# Substitutions in an antibody Fv against a Brevundimonas DUF3297 family protein

The target is a DUF3297 family protein from Brevundimonas: MTDTLPDRLSVDPDSPFHDAEVLTRDIGVRFKGEEKTNVEEYCVSEGWVRLAVGKRVDRRGKALTVKLQGPVEPYFKQA

The starting Fv, numbered sequentially along each chain: VH: EVQLQQSGAELVRAGSSVKMSCKASGYTLSNRELNWVKQRPGQGLEWIGYIDPDDGETKYNEKFKGKTTLTVDKSSSTAYMQLRSLTSEDSAVYFCARIPFFSPRSLLDYWGQGTTLTVSS VL: DISMTQGTSSLSARLGDRVTISCRASQDIYKRVNWYQQKPDGTVSLLIYYPKHLLSGVPSRFSGSGSGTDYSLTISTLEQEDIATYFCQQPGFDTLTFGGGTKLEIK

Predicted starting complex, target first:
């Protein structure tokens, strides 16, 4: 069942929603119909994304994020 | 498939400049940062810097500030690195490498084949 | 700045051996270590990230471990195709830092 994207997915390796096999696939995320390039985590069923604020991380490698509510559409990128 | 195709080998005189390219195909060069890495003969890997293809923001290893300029042309899906005031210490293989769109930061999952630069006196 | 030290620059082992390559950070990097393989033809590939997650297609004989400042890459049963130089790397705050590399040879 690796041909479907999970309902919730996080880039944080410490998250229970981190899935390394899925993350090696080329994945995009649309939020409110627009592609977002700074997504750190999404949940389709609850309708939210966590977006990175800037490019800096703390000393544990964790990005500062804001959580935004709205329609989320993850997808596999194709040419 | 995803490819980063780098320009061919360069032989240049000391004191001059060179500009090499890294062309992305199989994905859109509007994702996360594109990184550049230097490897001198028989040596390890040394990070040069990155460029964000979306807004042109750059970050350089302090060692390479003033030496290196990174640019991108989104219409041709091509990133460029210019090196100036070349010396023999600039003779190396230079790689470009990408961060995938939805991934942990600074994860370089795909690398170009490298461009060999030889600086002659 | 965080430095990464691979104390062994060259390592010889026999086919079938268990091989461990070490990497030490100058400060705690909270398991944020990546491992890259550079084949003799110069090709570089990501093997492992943070510190134990194998990329798709990487053989299961590869594993990563560690915490704090000390990390390792292990090949459980060395094969001919594993001849390469292995680099650890950490993303840092603002910069990327690679270890000096460990060249693996078969004796």
């Amino acid at each position: 069942m690796t041909d479907t994207l999970p309902d919730r997915l996080s880039v944080d390796p410490d998250s229970p929603f981190h899935d390394a096999e899925v993350l090696t696939r080329d994945i995009g995320v649309r939020f409110k119909g627009e592609e977002k390039t700074n997504v750190e985590e999404y949940c389709v069923s609850e309708g939210w994304v966590r977006l990175a604020v800037g490019k800096r991380v703390d000393r544990r490698g964790k990005a500062l994020t804001v959580k935004l509510q709205g329609p989320v559409e993850p997808y596999f990128k194709q040419a | 498939e995803v490819q980063l195709q780098q320009s061919g080998a360069e032989l240049v005189r000391a004191g001059s400049s060179v500009k090499m390219s890294c062309k992305a195909s199989g994905y859109t060069l509007s994702n996360r940062e594109l990184n550049w890495v230097k490897q001198r003969p028989g040596q390890g890997l040394e990070w040069i810097g990155y460029i964000d293809p979306d807004d042109g923001e750059t970050k350089y290893n302090e060692k390479f500030k003033g030496k290196t300029t990174l640019t991108v042309d989104k219409s041709s899906s091509t990133a460029y690195m210019q090196l100036r005031s070349l010396t023999s210490e600039d003779s190396a293989v230079y790689f470009c490498a990408r961060i995938p769109f939805f991934s942990p930061r600074s994860l370089l999952d795909y690398w170009g084949q490298g461009t060999t630069l030889t600086v002659s006196s | 700045d965080i430095s990464m030290t691979q104390g062994t620059s060259s390592l010889s082992a026999r086919l079938g051996d268990r091989v461990t390559i070490s990497c030490r950070a100058s400060q705690d990097i909270y398991k944020r270590v990546n491992w890259y393989q550079q084949k003799p033809d110069g090709t570089v590939s990501l093997l492992i990230y943070y510190p134990k997650h194998l990329l798709s297609g990487v053989p299961s004989r590869f594993s990563g471990s560690g915490s704090g400042t000390d990390y390792s890459l292990t090949i459980s049963t060395l094969e001919q195709e594993d001849i390469a130089t292995y680099f650890c790397q950490q993303p840092g705050f603002d910069t990327l830092t690679f270890g000096g590399g460990t060249k693996l040879e078969i004796k």

All structures and outcomes here are computed predictions, untested by experiment.

## 1. Light-chain Y49R

In the starting Fv, the first baseline, light-chain framework residue Y49 rests against target H18 and hydrogen-bonds to it. The arginine mutant ranks far worse. Its placement on the target is too uncertain to interpret, though losing the H18 interaction may contribute.

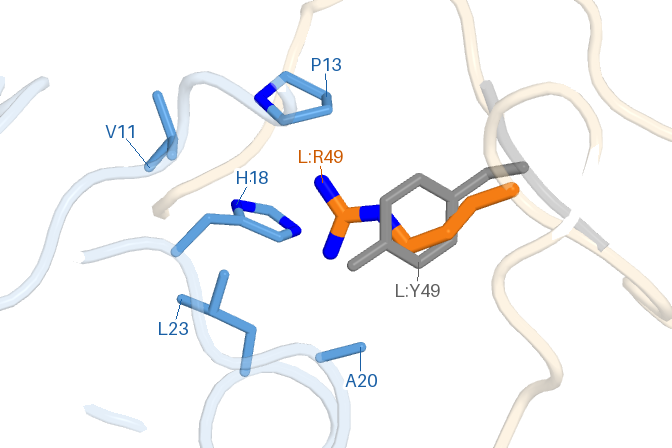
Light-chain Y49R overlaid on the baseline pose, with the old side chain gray, the new one orange and target residues, including P13, H18 and A20, blue. These views use one predicted model apiece and draw its polar contacts as dashes; the text counts only contacts that most of the models share.

## 2. Heavy-chain F102Y

F102 in CDR-H3 sits in a largely hydrophobic patch that includes target L9, V11, L23, I27, V39 and Y42. Tyrosine ranks about the same, so the baseline stands. It adds a hydrogen bond to the target L9 backbone, which perhaps just repays the cost of burying a hydroxyl.

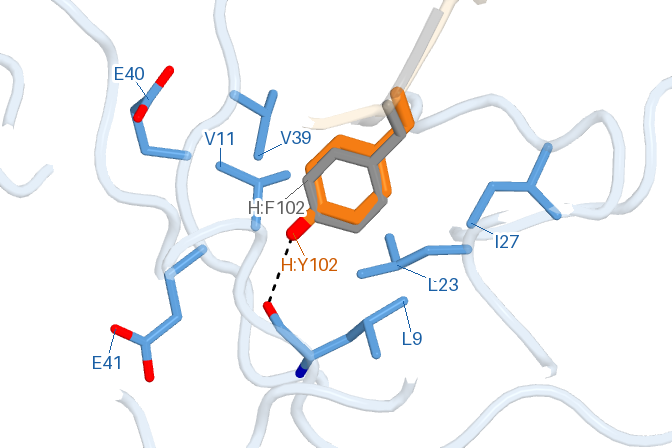
Heavy-chain F102Y among target L9, V11, L23, I27 and V39.

## 3. Light-chain Y49F

This substitution keeps the ring that meets target H18 and removes its hydroxyl. The calculation disfavors it. F49 touches target A20 instead, while light-chain R32 trades a hydrogen bond to target R59 for salt bridges with target D12 and D14. The lost bond to H18 probably matters.

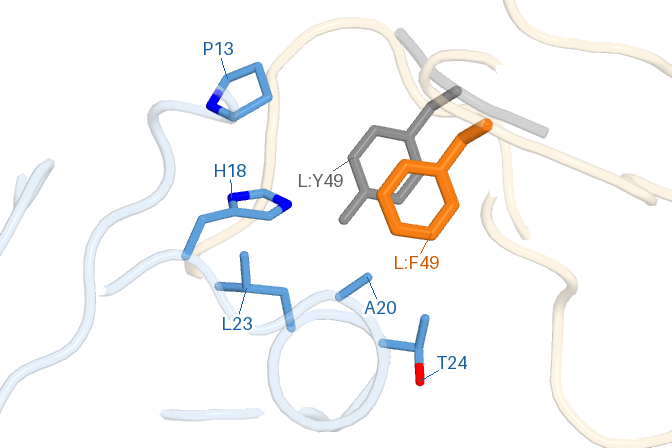
Light-chain Y49F near target H18 and A20.

## 4. Heavy-chain F101S

F101 in CDR-H3 lies against target I27, G28, E35, T37 and K77. Serine is predicted to boost binding and enters the baseline. Of those partners it keeps only K77, so the contacts do not explain the gain. The bulky ring may have suited this partly polar surface poorly.

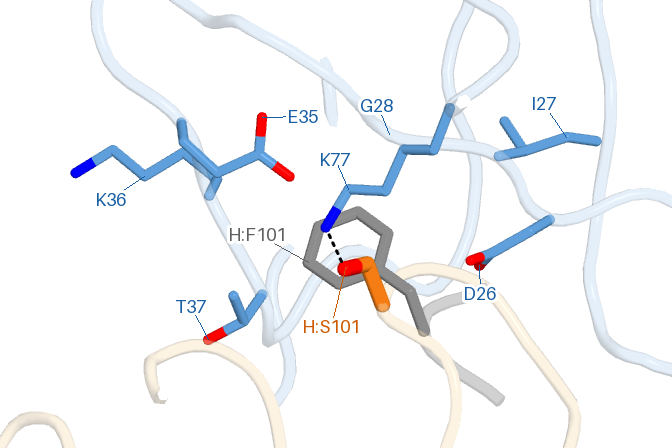
Heavy-chain F101S with target D26, I27, T37 and K77.

## 5. Heavy-chain F102M

F102 fills the hydrophobic patch and now shares a backbone hydrogen bond with target I27. Methionine is computed to be favorable and is kept. It retains target L9, V11, L23, I27, V39 and Y42, though not that bond. A flexible nonpolar chain may fit here more comfortably than either aromatic ring.

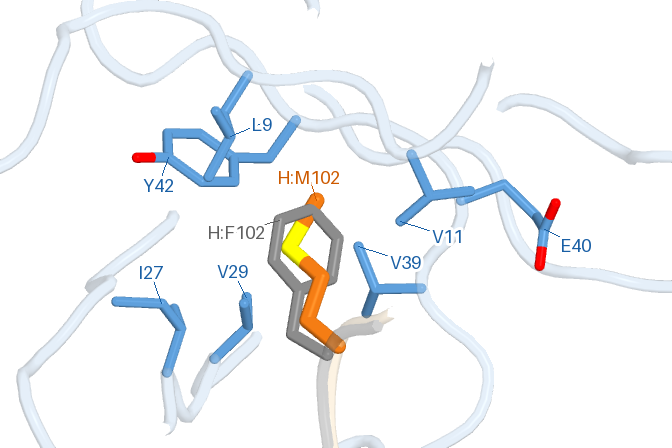
Heavy-chain F102M among target L9, V11, I27, V39 and Y42.

## 6. Light-chain Y30L

Y30 in CDR-L1 leans on target R59 and R60. The leucine mutant ranks worse. It reaches only R60, suggesting that a broad aromatic face suits these arginines better than a short aliphatic branch.

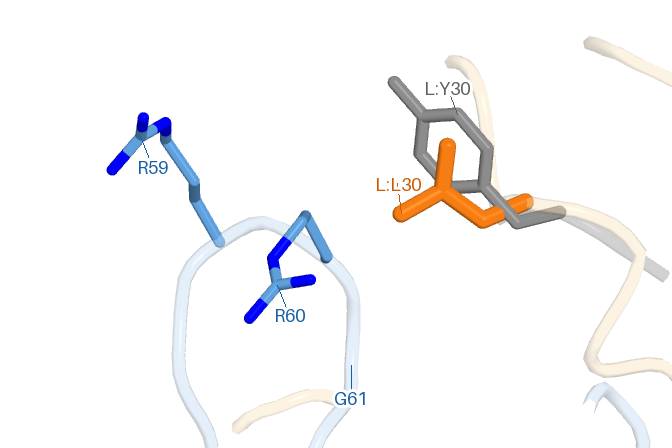
Light-chain Y30L beside target R59, R60 and G61.

## 7. Heavy-chain R98P and light-chain Y50L/G92R

Heavy-chain R98 in CDR-H3 forms a salt bridge with target D26. Light-chain Y50 in CDR-L2 contacts target P13, and G92 in CDR-L3 grazes target V57. The combination is strongly disfavored, and no reliable model of the complex emerges. A lost salt bridge, a constrained loop or added positive charge near target arginines could each contribute.

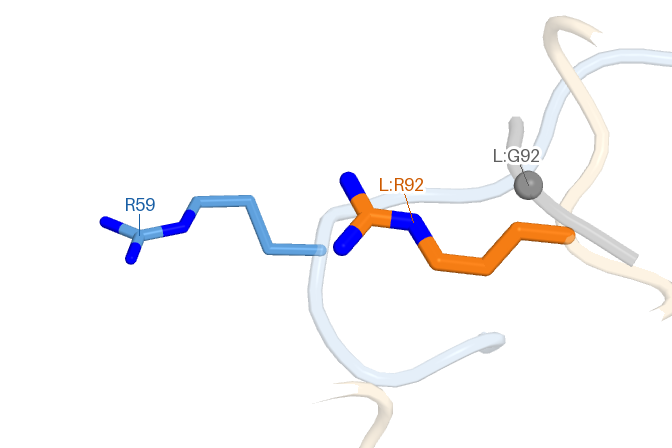
Light-chain G92R overlaid on the baseline pose near target R59.

## 8. Heavy-chain D109Q and light-chain R32N/L96T

Heavy-chain D109 in CDR-H3 lies near the similarly charged target D26. Light-chain R32 in CDR-L1 touches target G61, while L96 in CDR-L3 has no lasting target contact. The mutant ranks better, and all three substitutions carry forward.

Q109 hydrogen-bonds to the backbone of target T24, and N32 to that of target R60; T96 stays unengaged. Heavy-chain S101 and Y110 gain contact with target D26, and light-chain Y50 bonds to target D14. Relieved repulsion and new hydrogen bonds are plausible causes, but no substitution can be credited alone.

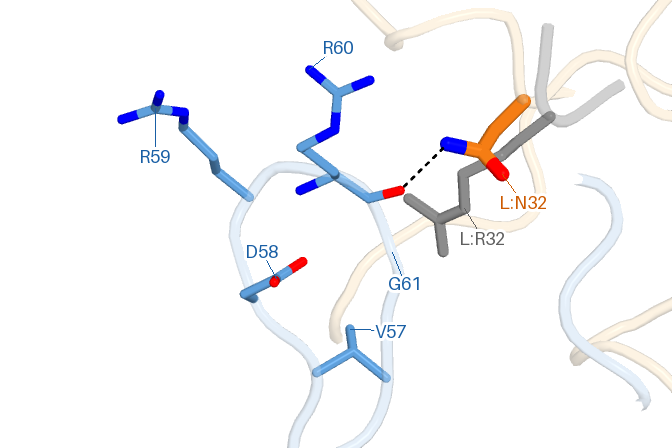
Light-chain R32N beside target V57 through G61.

## 9. Heavy-chain R32K/E33L and light-chain Y49F

In CDR-H1, R32 and E33 only brush target T37 and K55, respectively. Light-chain Y49 contacts target H18 and A20, hydrogen-bonding to the former. The mutant is predicted to diminish binding sharply.

K32 remains marginal, L33 meets target K55 without a complementary charge, and F49 keeps both neighbors but loses the hydrogen bond. Y49F was unfavorable alone, so it probably accounts for part of the drop.

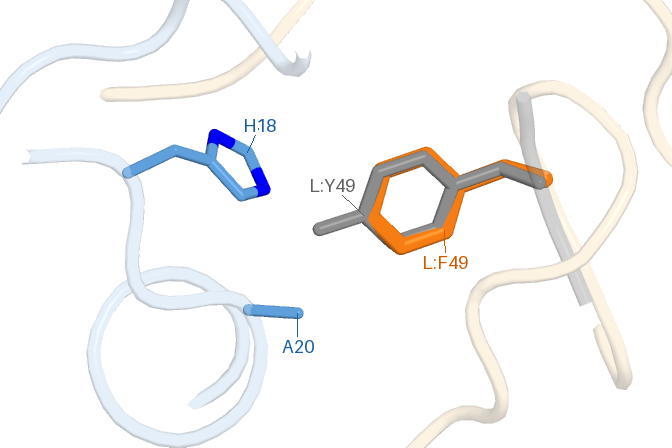
Light-chain Y49F with target H18 and A20.

## 10. Light-chain Y50P

Y50 covers target P13 and D14 and hydrogen-bonds to D14. Proline is computed to be unfavorable. It scarcely reaches P13, and new contacts from light-chain P51 and H53 apparently cannot replace the ring and its bond.

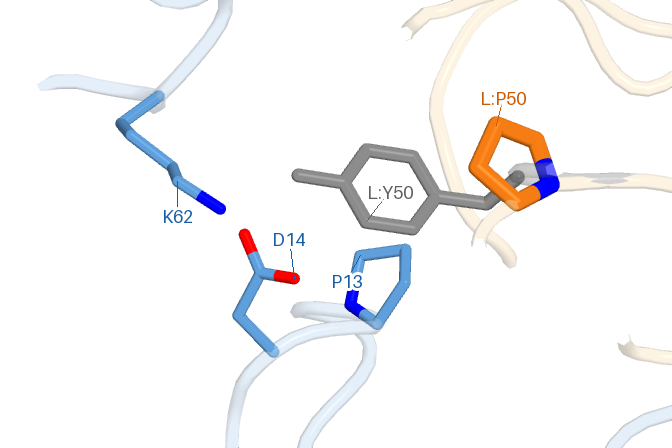
Light-chain Y50P near target P13, D14 and K62.

## 11. Heavy-chain D54N

D54 in CDR-H2 hydrogen-bonds to target T37. Asparagine is computed to be roughly neutral and is not adopted. The bond disappears while heavy-chain E33 and Y50 settle against target K55, possibly offsetting the loss.

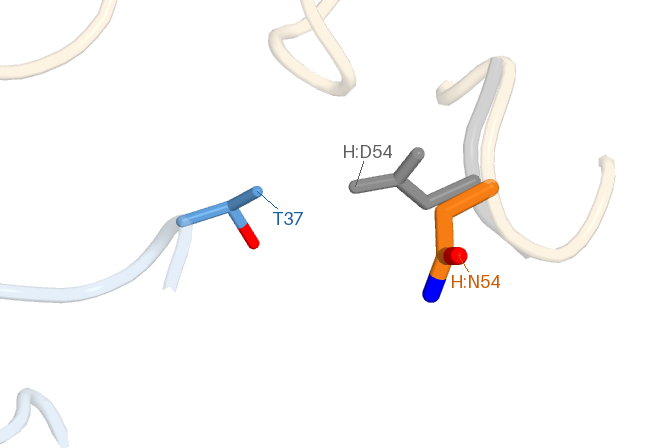
Heavy-chain D54N beside target T37.

## 12. Heavy-chain N31D and light-chain K31R/Y50W

Heavy-chain N31 in CDR-H1 skims target T37, and light-chain K31 in CDR-L1 skims target D14. Light-chain Y50 engages target P13 and D14. This mutant ranks worse.

D31 and R31 gain salt bridges with target K77 and D14, respectively. W50 keeps P13 but leaves D14 for target R60, G61 and K62, and light-chain N32 loses its bond to R60. The larger ring may disrupt more than the salt bridges repay, though its effect is not isolated.

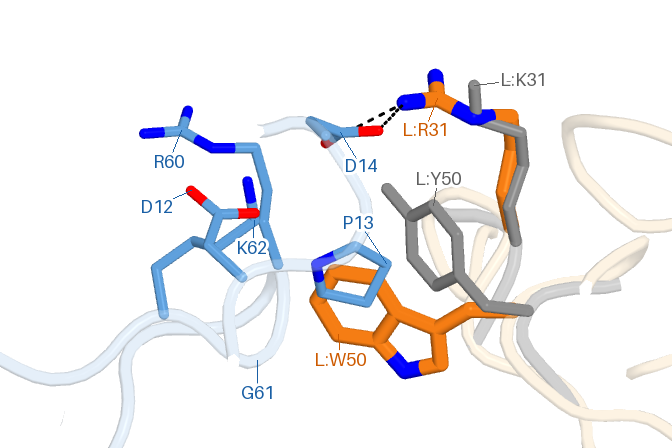
Light-chain K31R/Y50W with target P13, D14, R60 and K62.

## 13. Heavy-chain S103F and light-chain Y30W/Y50K

Heavy-chain S103 in CDR-H3 lightly touches target V11. Light-chain Y30 meets target R59 and R60, and Y50 meets target P13 and D14. The calculation strongly disfavors the combination.

W30 keeps both arginines. F103 reaches target L23 and T24, while heavy-chain M102 loses L23. K50 gives up D14, bonds to the target R60 backbone and approaches the positive target K62. Crowding and charge repulsion are both possible causes.

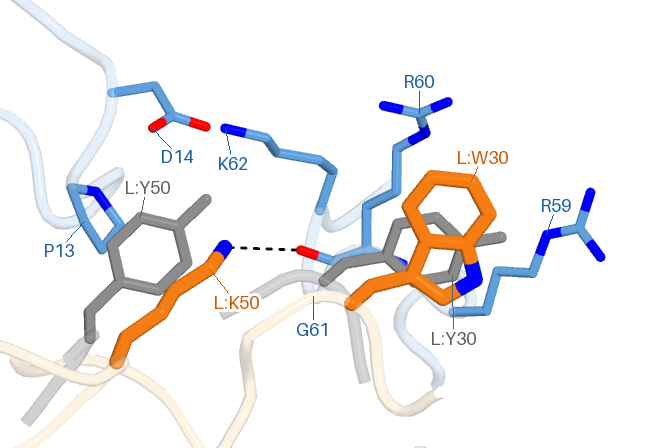
Light-chain Y30W/Y50K with target P13, D14, R59, R60 and K62.

## 14. Light-chain F93D

F93 in CDR-L3 lies along target V57, D58 and R59. Aspartate leaves predicted binding about unchanged, so F93 stays. D93 forms a salt bridge with target R56 and a hydrogen bond to the V57 backbone, apparently an even exchange for aromatic packing.

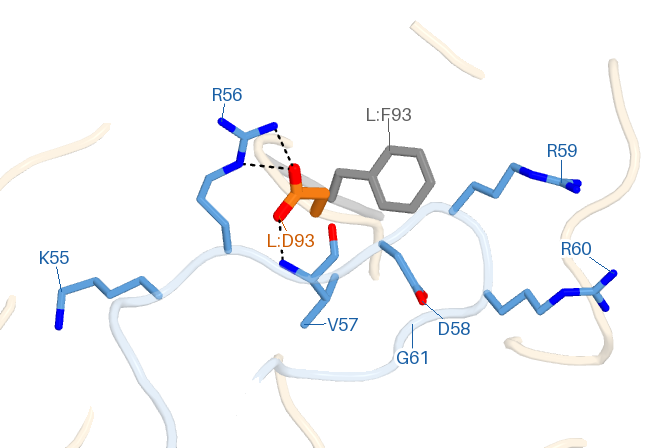
Light-chain F93D beside target K55 through G61.

## 15. Light-chain P91N

P91 in CDR-L3 makes no sustained contact with the target. Asparagine is favored by the calculation and joins the baseline. It makes none either, so direct contacts offer no explanation. Light-chain F93 loses target V57 and gains G61, hinting that removing proline lets the loop resettle.

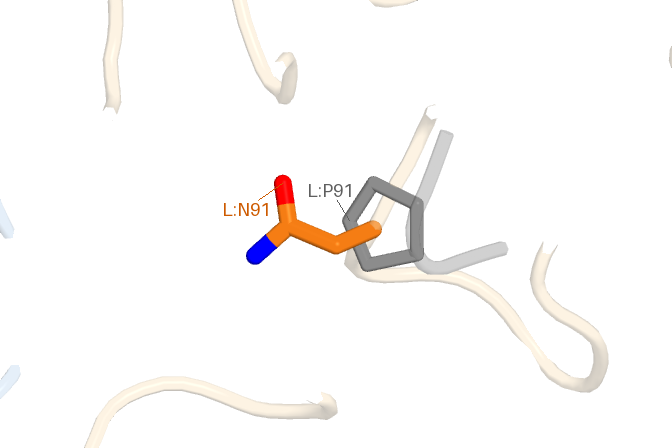
Light-chain P91N, with no target residue close enough to draw.

## The resulting Fv

The best design carries heavy-chain F101S/F102M/D109Q and light-chain R32N/P91N/L96T. It ranks far better than the start, and its interface is predicted with confidence.

Its sequence: VH: EVQLQQSGAELVRAGSSVKMSCKASGYTLSNRELNWVKQRPGQGLEWIGYIDPDDGETKYNEKFKGKTTLTVDKSSSTAYMQLRSLTSEDSAVYFCARIPSMSPRSLLQYWGQGTTLTVSS VL: DISMTQGTSSLSARLGDRVTISCRASQDIYKNVNWYQQKPDGTVSLLIYYPKHLLSGVPSRFSGSGSGTDYSLTISTLEQEDIATYFCQQNGFDTTTFGGGTKLEIK

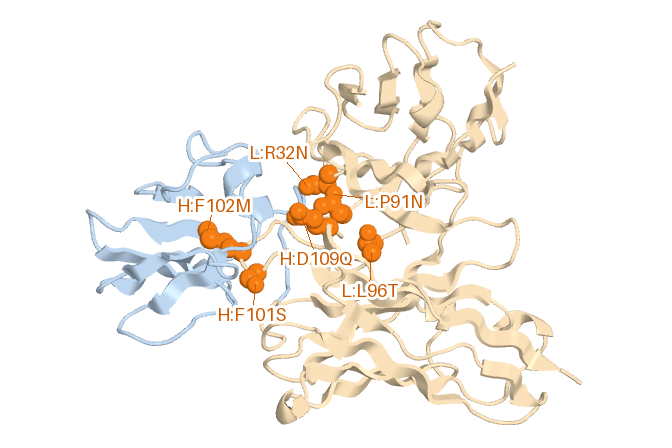
The final complex, with the target pale blue, the Fv pale orange and substituted side chains as orange spheres.

## What the predictions favor

In CDR-H3, the predictions favor a flexible hydrophobic residue at 102 for the target patch around L9, I27 and Y42, with a small polar residue at 101. Near target T24 and D26, the preferred design pairs positive heavy-chain R98 with neutral Q109. Acidic heavy-chain D52, D55 and E57 surround target K55, though these were never varied.

On the light chain, tyrosine is favored at 49 for target H18, at 50 for target P13 and D14, and at 30 for target R59 and R60. Asparagine is preferred to proline at 91, and asparagine at 32, introduced in a combination, bonds to the target backbone. Position 93 accepts phenylalanine or aspartate.

The calculations argue against replacing those tyrosines. More tentatively, since the evidence comes from combined substitutions, they discourage bulk at heavy-chain 103, losing the salt bridge to target D26, and adding positive charge beside the target's basic K55–K62 loop.